# Side-chain changes in a minibinder against a fungal enoyl-CoA hydratase

Target, enoyl-CoA hydratase from leotiomyceta: MNLGGRSFPRMTPFRSSGHTKTQAIKRPLKTTIRVLVHPTTTMPIRISARRVPTLLKPSLYTARLYSTPTSTIKVTRVPAPHAGNIRILSLNRPTARNAISKQLLSELRQQVEEISNEPEDGPTRALILASESDQAFCAGADLKERLTMCGDETKQFLTLLRDTFTRLSLLPIPTISAISSVAFGGGLELALTTTFRVFGSTSTVALPETRLAIIPGAGGTFRLPSLIGTARARDMILTGRRVTAAEAYFMGLCDRLVEVDEVQGDKTKERELVLTQAVALARDVCEGGPVATRAALQAVNSWGAGEEAENLAYERVLVTQDRIEALKAFGEKRPPIFKGR

Starting binder, 94 residues: GETDEEIQERIRQLLIKFQIKLIDLFDAYLDGEITWEETKEIYKKKYEDAKKELKENVPMLSDEDVKKLVTAAANYIIRVFEPQDDRLLELMNL

Here is the predicted structure of the unmutated complex.
């Protein structure tokens, strides 16, 4: 099927643009108006024709929200084998279960753009998405923000969200989601953008959007089936059911299952163990030559083009010094020292 | 005079204020900061306080309509959180 269109399904439930009035404002007696009780539902309410005191302003929640900036992404770097570093982006909104706010999305986008703009021999060898929350990897959209966004704001946010997730999924380096506790809705969609998913054995995931009369709007409807097949993707998306880490591993959603049973009940130790194993995976991948790793990732991601995509990616490694170093090190019975060229 | 659109916006803002309080409540419960029994008691109080505030600020609403609006606003938030703990559905019966 040809998908020549630009945008994916774009509706998240939100209050309709302004007060789409179906009701006549009439006197003399009683007026029925429709009141939006959440983004997609209204209730007919009868009101009396009498004066209404104007006691409140729409700005009830305009108290200072930003007294000092606190980063919603914590950035750390650890050394990679051979050269460069592994960059760890830890989602840092623990009191909101790492819900994806405008600020978090902006900070994530900045990091993705920085990495995307690095030269081919740039220092970032792998990327890990992790969490500063013991209670969640990412619980999904920021509901407080969504409740207060107007239609134009919602559209702008979704455009940025989808574009950011696309750019993340297209990074030319291996990427890993380190999932402990939960990843729901947009939080699971974020995890679907990475090359690998590492799950703690007590974690659960879900795409529950249809229970709110919406659908996964940030790639769940196409990234999930590309990993686990359409039958299993339909089951998860249409039921909204929770999936355990063990089942996720069985179906191919989880690439590494981390047993946390010995530290179960200490959520901080569970999260740290999962991150440790994600770092171990990143280091294992980075043991390969940097050019070869990028070329192999490109070829696998283009598998639909078959031999042509593989041959094109292979040409990138034929001209490297690292290929020659690998042969020399093998003959000398020593570990190779790759320089990414 | 106040238009129907202005009345609707005032109602909406009061309901959002209530919904934000419920989000904070359910986050505290899911983070283990309060027990389920404490969550139920706090929910009952916030629900009743929201009805009182809505009635005081929009006195043209009948008590029945106040209850319907606050209940619908609460139930929306409960359903958003239900995937994380379906015990929250019990609050709909209070």

The binder meets the target mainly through helices 1 and 3. The site includes hydrophobic strand residues (Ile33, Val35, Val37, Met43, Ile45, Ile47), a helical surface (Leu143, Lys144, Leu147, Arg211, Leu212) and loops bearing Arg97 and Arg242.

All structures and binding outcomes here are computed predictions, not assay results. Each candidate is made from, and compared with, the parent sequence, meaning the best design so far.

## 1. Q8Y

Binder Gln8, in helix 1, rests against target Ile33 and Arg34 and hydrogen-bonds to the Arg34 backbone. The Q8Y variant's predicted grip is no tighter or looser than before. Tyr8 meets target Leu29 instead, and the binder resettles, reaching target Ile25 while giving up contacts with Ile33, Val35 and Leu56. Gains and losses may cancel, and the change is not kept.

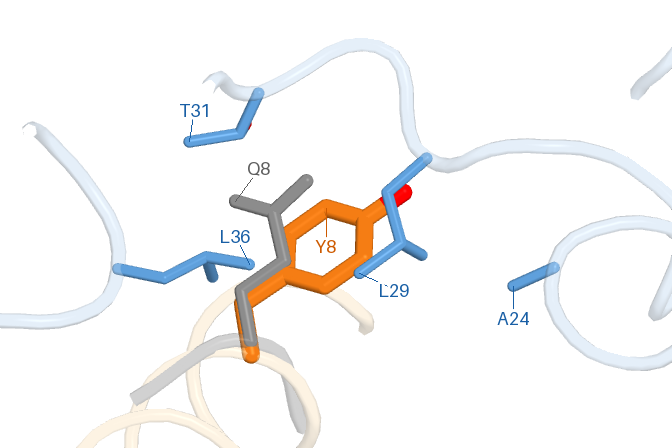
Q8Y near target Leu29 and Thr31, with the old binder overlaid on the new pose, the old side chain gray, the new one orange and target residues blue. Each close-up shows one of several predicted models, with close polar atoms joined by dashes; some don't hold up in repeat predictions, and the text doesn't count them.

## 2. E9W

Binder Glu9, in helix 1, has no lasting contact with the target. In the model, E9W seems to bind about as strongly as the parent sequence. Tryptophan also finds no partner, which probably leaves its large ring unused. Glu9 stays.

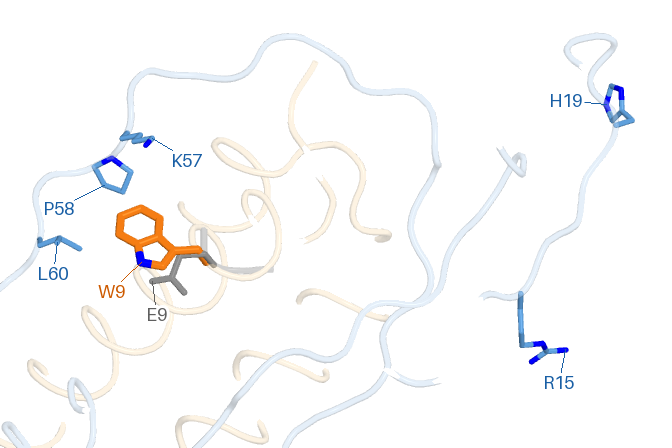
E9W with target Arg15, His19 and Pro58.

## 3. D4S

Binder Asp4, early in helix 1, touches target Ile33. Compared with the parent sequence, the binder carrying D4S shows no change in predicted affinity. Serine loses that contact, and the hydrogen bond from binder Gln8 to target Arg34 also disappears, suggesting that neither is essential. Asp4 is retained.

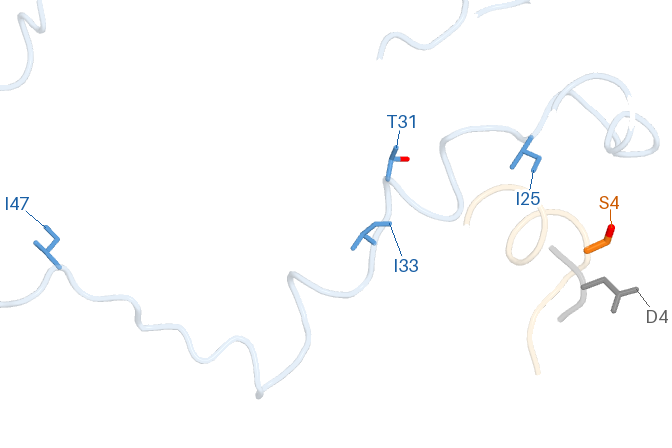
D4S with target Ile25, Thr31, Ile33 and Ile47.

## 4. I7Y

Binder Ile7, in helix 1, only grazes target Ile33 and Ile47. The modelled hold of I7Y is about as firm as before. Tyr7 makes no persistent contact, so the extra bulk apparently adds nothing, and the change is set aside.

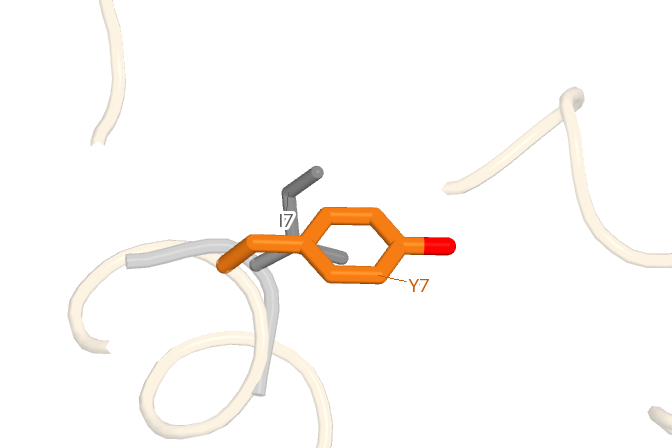
I7Y with the old binder overlaid on the new pose and no target residue near enough to draw.

## 5. I16M

Binder Ile16, midway along helix 1, lies against target Leu147. Computed binding for I16M is on par with that of the parent sequence. Methionine keeps Leu147 and also reaches Thr148, but one aliphatic side chain seems to serve as well as the other. Ile16 remains.

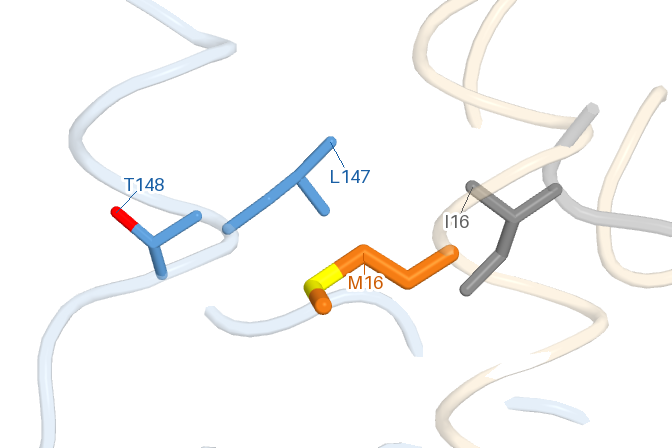
I16M with target Leu147 and Thr148.

## 6. E9N

This change replaces the unengaged binder Glu9 with a smaller, neutral amide. The E9N variant appears, by prediction, to bind about as strongly as the parent sequence. Asn9 likewise has no stable partner, so neither size nor charge seems to matter much here. The starting binder is still the parent sequence.

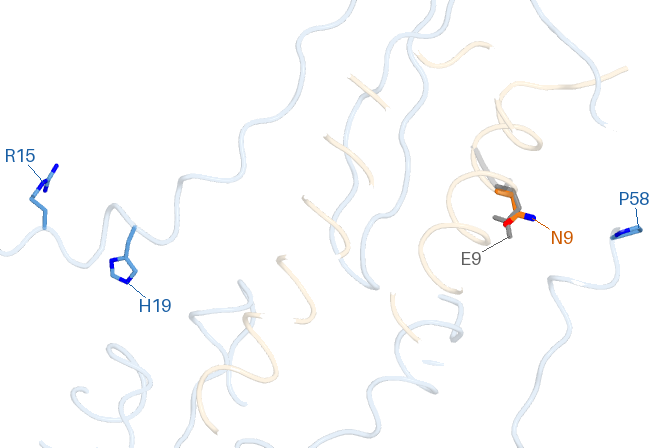
E9N with target Arg15, His19 and Pro58.

## 7. D31N

Binder Asp31, at the end of helix 1, forms a salt bridge with target Arg97. Relative to the parent sequence, D31N shows a large gain in predicted affinity. With the binder repositioned, Asn31 hydrogen-bonds to the backbone of target Pro94 and Thr95 and lies against Arg97 and Gln135.

An amide can donate hydrogen bonds to backbone carbonyls, which a carboxylate cannot. That probably suits this loop better than charge pairing alone. D31N is carried forward.

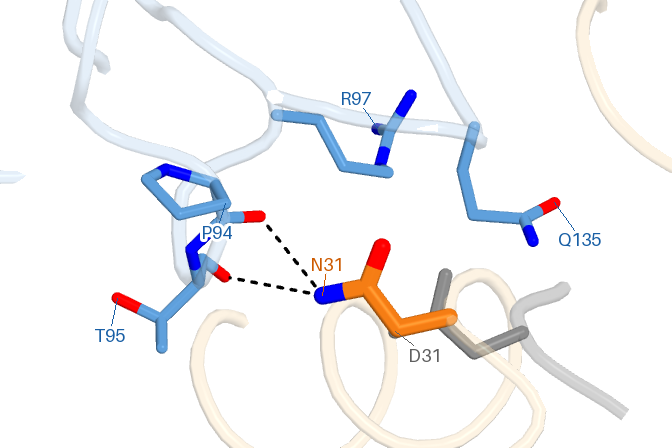
D31N with target Pro94, Thr95, Arg97 and Gln135.

## 8. E5I + E56A

Binder Glu5 (helix 1) and Glu56 (helix 2) both lack regular target contacts. The predicted grip of E5I + E56A is neither tighter nor looser than before. Neither new residue engages the target, which may explain the result, although binder Asn31 loses its bond to target Thr95. Neither change is kept.

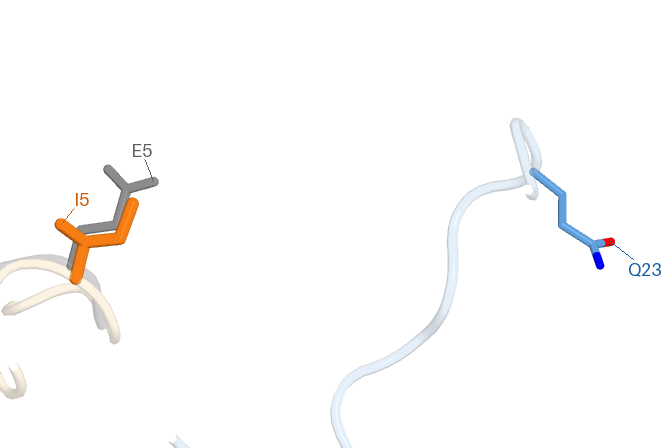
E5I with target Gln23.

## 9. R10T

Binder Arg10, in helix 1, brushes target Thr54 and Leu56. For R10T, computed binding is level with that of the parent sequence. Thr10 has no consistent contact, while binder Glu82 and Asp86 gain polar interactions with target Arg242 as the binder moves. These bring no evident net benefit, and Arg10 stays.

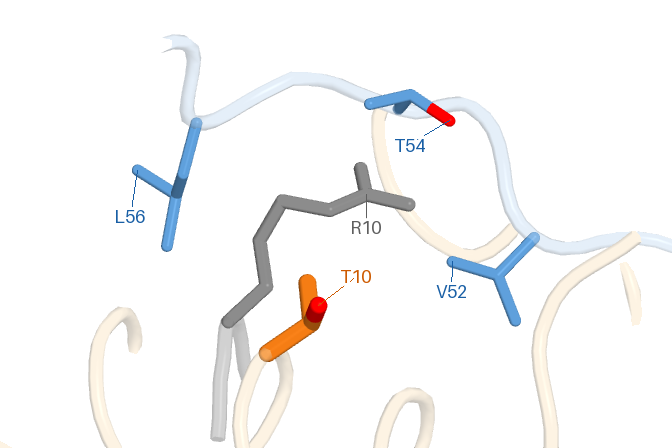
R10T with target Val52, Thr54 and Leu56.

## 10. I20F

Binder Ile20, in helix 1, contacts target Lys144. In the model, I20F seems to bind more strongly than the parent sequence. Phe20 spans target Lys144, Leu147 and Thr148. Its broad ring probably covers more of this helix's nonpolar surface, including the hydrocarbon stem of the lysine. I20F joins D31N in the parent sequence.

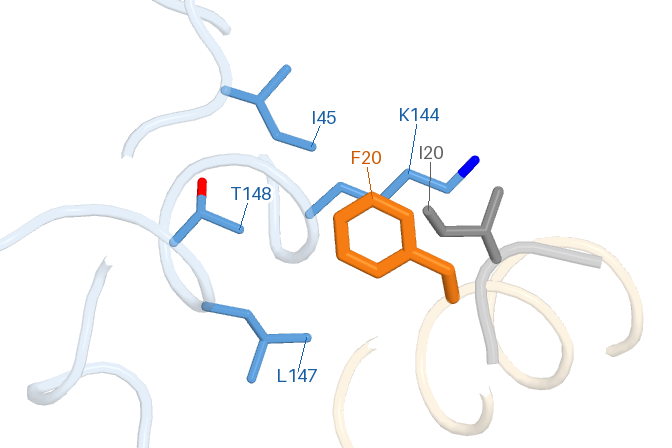
I20F with target Ile45, Lys144, Leu147 and Thr148.

## 11. F20K

Binder Phe20 now covers target Lys144, Leu147 and Thr148. Compared with the parent sequence, F20K shows a loss of predicted affinity. Lys20 touches only Lys144. The likely costs are reduced hydrophobic coverage and a positive charge placed beside another. Phe20 is retained.

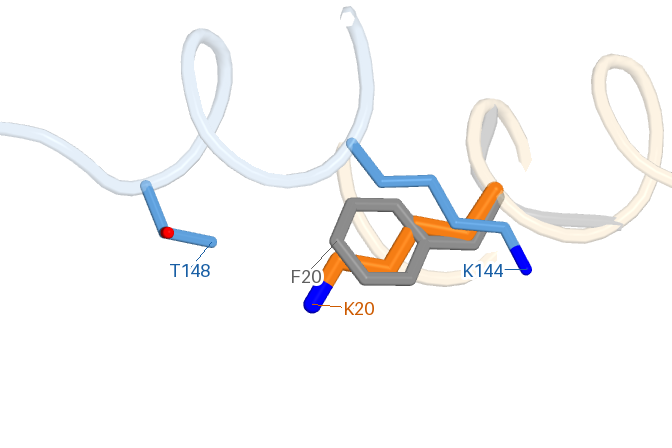
F20K with target Lys144 and Thr148, the old binder overlaid on the new pose.

## 12. D27T + V80M

Binder Asp27 (helix 1) forms a salt bridge with target Arg97, and binder Val80 (helix 3) sits against target Leu143 and Leu212. The modelled grip of D27T + V80M is far looser than before.

Thr27 still touches Arg97 but cannot pair with its charge. Met80 keeps both leucines, while binder Phe81 replaces Ile77 against Leu143. Crowding by methionine, the lost salt bridge or both could be responsible. Both changes are dropped.

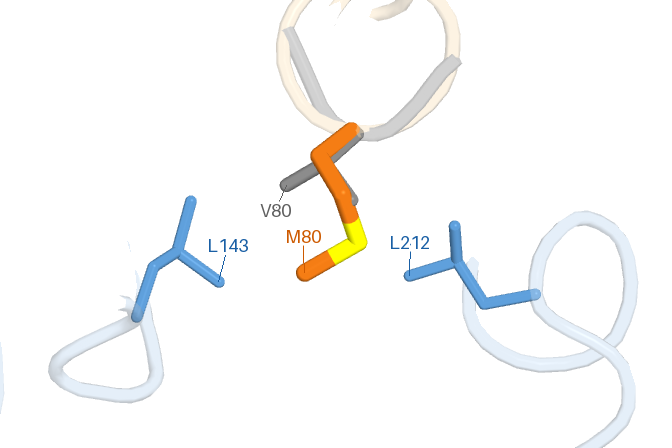
V80M with target Leu143 and Leu212, the old binder overlaid on the new pose.

## 13. A73W

Binder Ala73, in helix 3, is just within reach of target Val37. Computed binding for A73W is weaker than that of the parent sequence. Trp73 contacts target Leu36 and Val37, but the binder moves and its Gln8 leaves target Ile33. The bulky ring may disturb the fit along the strands. Ala73 stays.

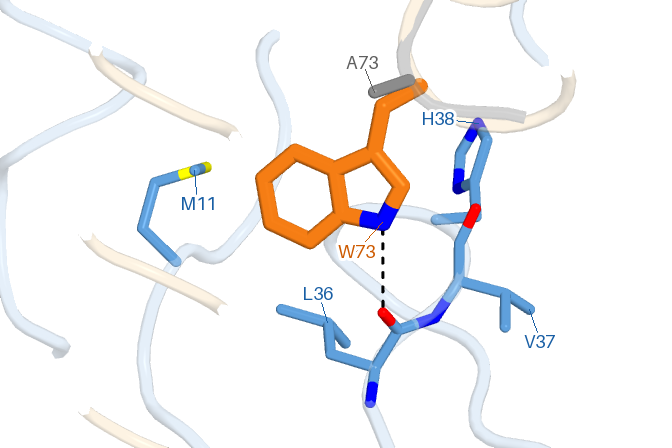
A73W with target Leu36, Val37 and His38, the old binder overlaid on the new pose.

## 14. D27E + V80A

Binder Asp27 again starts paired with target Arg97, and Val80 against target Leu143 and Leu212. The D27E + V80A variant is predicted to bind more strongly than the parent sequence. Glu27 touches target Ala96 and forms no salt bridge, while Ala80 keeps only Leu212.

The shorter side chain at 80 may let helix 3 settle more comfortably, but the contacts alone do not explain the gain, and neither change is tested separately. Both are carried forward.

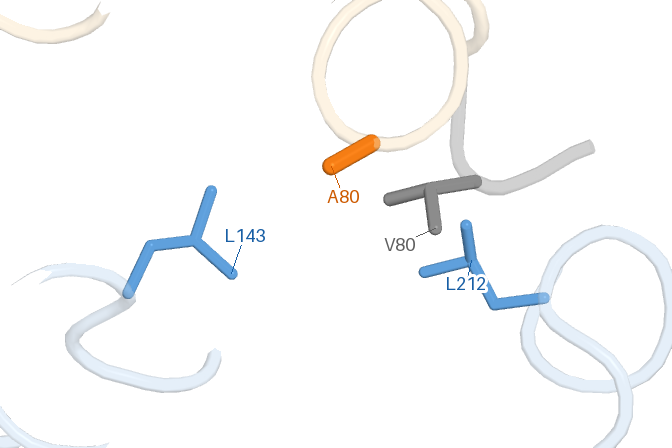
V80A with target Leu143 and Leu212.

## 15. N31Y

Binder Asn31 hydrogen-bonds to target Arg97 and the backbone of Pro94 and Thr95, and also touches Gln135. Against the parent sequence, N31Y shows a drop in expected affinity. Tyr31 keeps only Gln135, and binder Leu30 loses its backbone hydrogen bond with Arg97. The ring probably cannot reproduce the compact amide's bonding geometry. Asn31 remains.

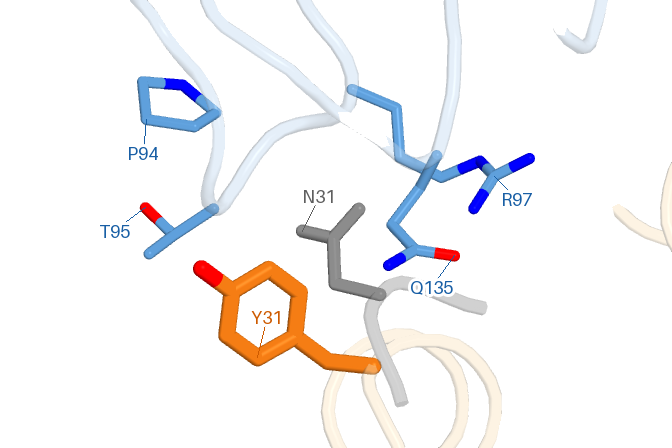
N31Y with target Pro94, Thr95, Arg97 and Gln135.

## What the target favors

The best design carries I20F + D27E + D31N + V80A. It is predicted to bind far better than the starting binder, and its interface is modelled with confidence.

Final binder: GETDEEIQERIRQLLIKFQFKLIDLFEAYLNGEITWEETKEIYKKKYEDAKKELKENVPMLSDEDVKKLVTAAANYIIRAFEPQDDRLLELMNL

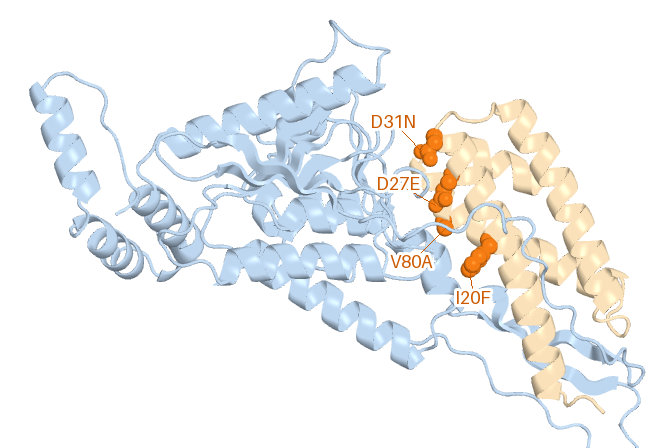
The final complex, with the target pale blue, the binder pale orange and side chains that differ from the start as orange spheres.

The predictions most clearly favor a small, neutral hydrogen-bond donor at binder position 31, facing the target's Pro94–Arg97 loop, where asparagine outperforms aspartate and tyrosine. At position 20 they favor a broad hydrophobic ring over target Lys144, Leu147 and Thr148. They also favor Glu27 with Ala80, though only as a tested pair.

The modelled interface further uses binder Ile11, Leu69 and Ala72 on the hydrophobic strands, and Ile23, Tyr76 and Phe81 on the helical leucines. Binder Asp24, Glu82 and Asp86 pair with target Lys144, Arg211 and Arg242, respectively. None of these positions is varied here.

The changes tried at binder positions 4, 5, 7–10, 16 and 56 make little predicted difference. The predictions argue against lysine at 20, tyrosine at 31, tryptophan at 73 and, most strongly, Thr27 combined with Met80.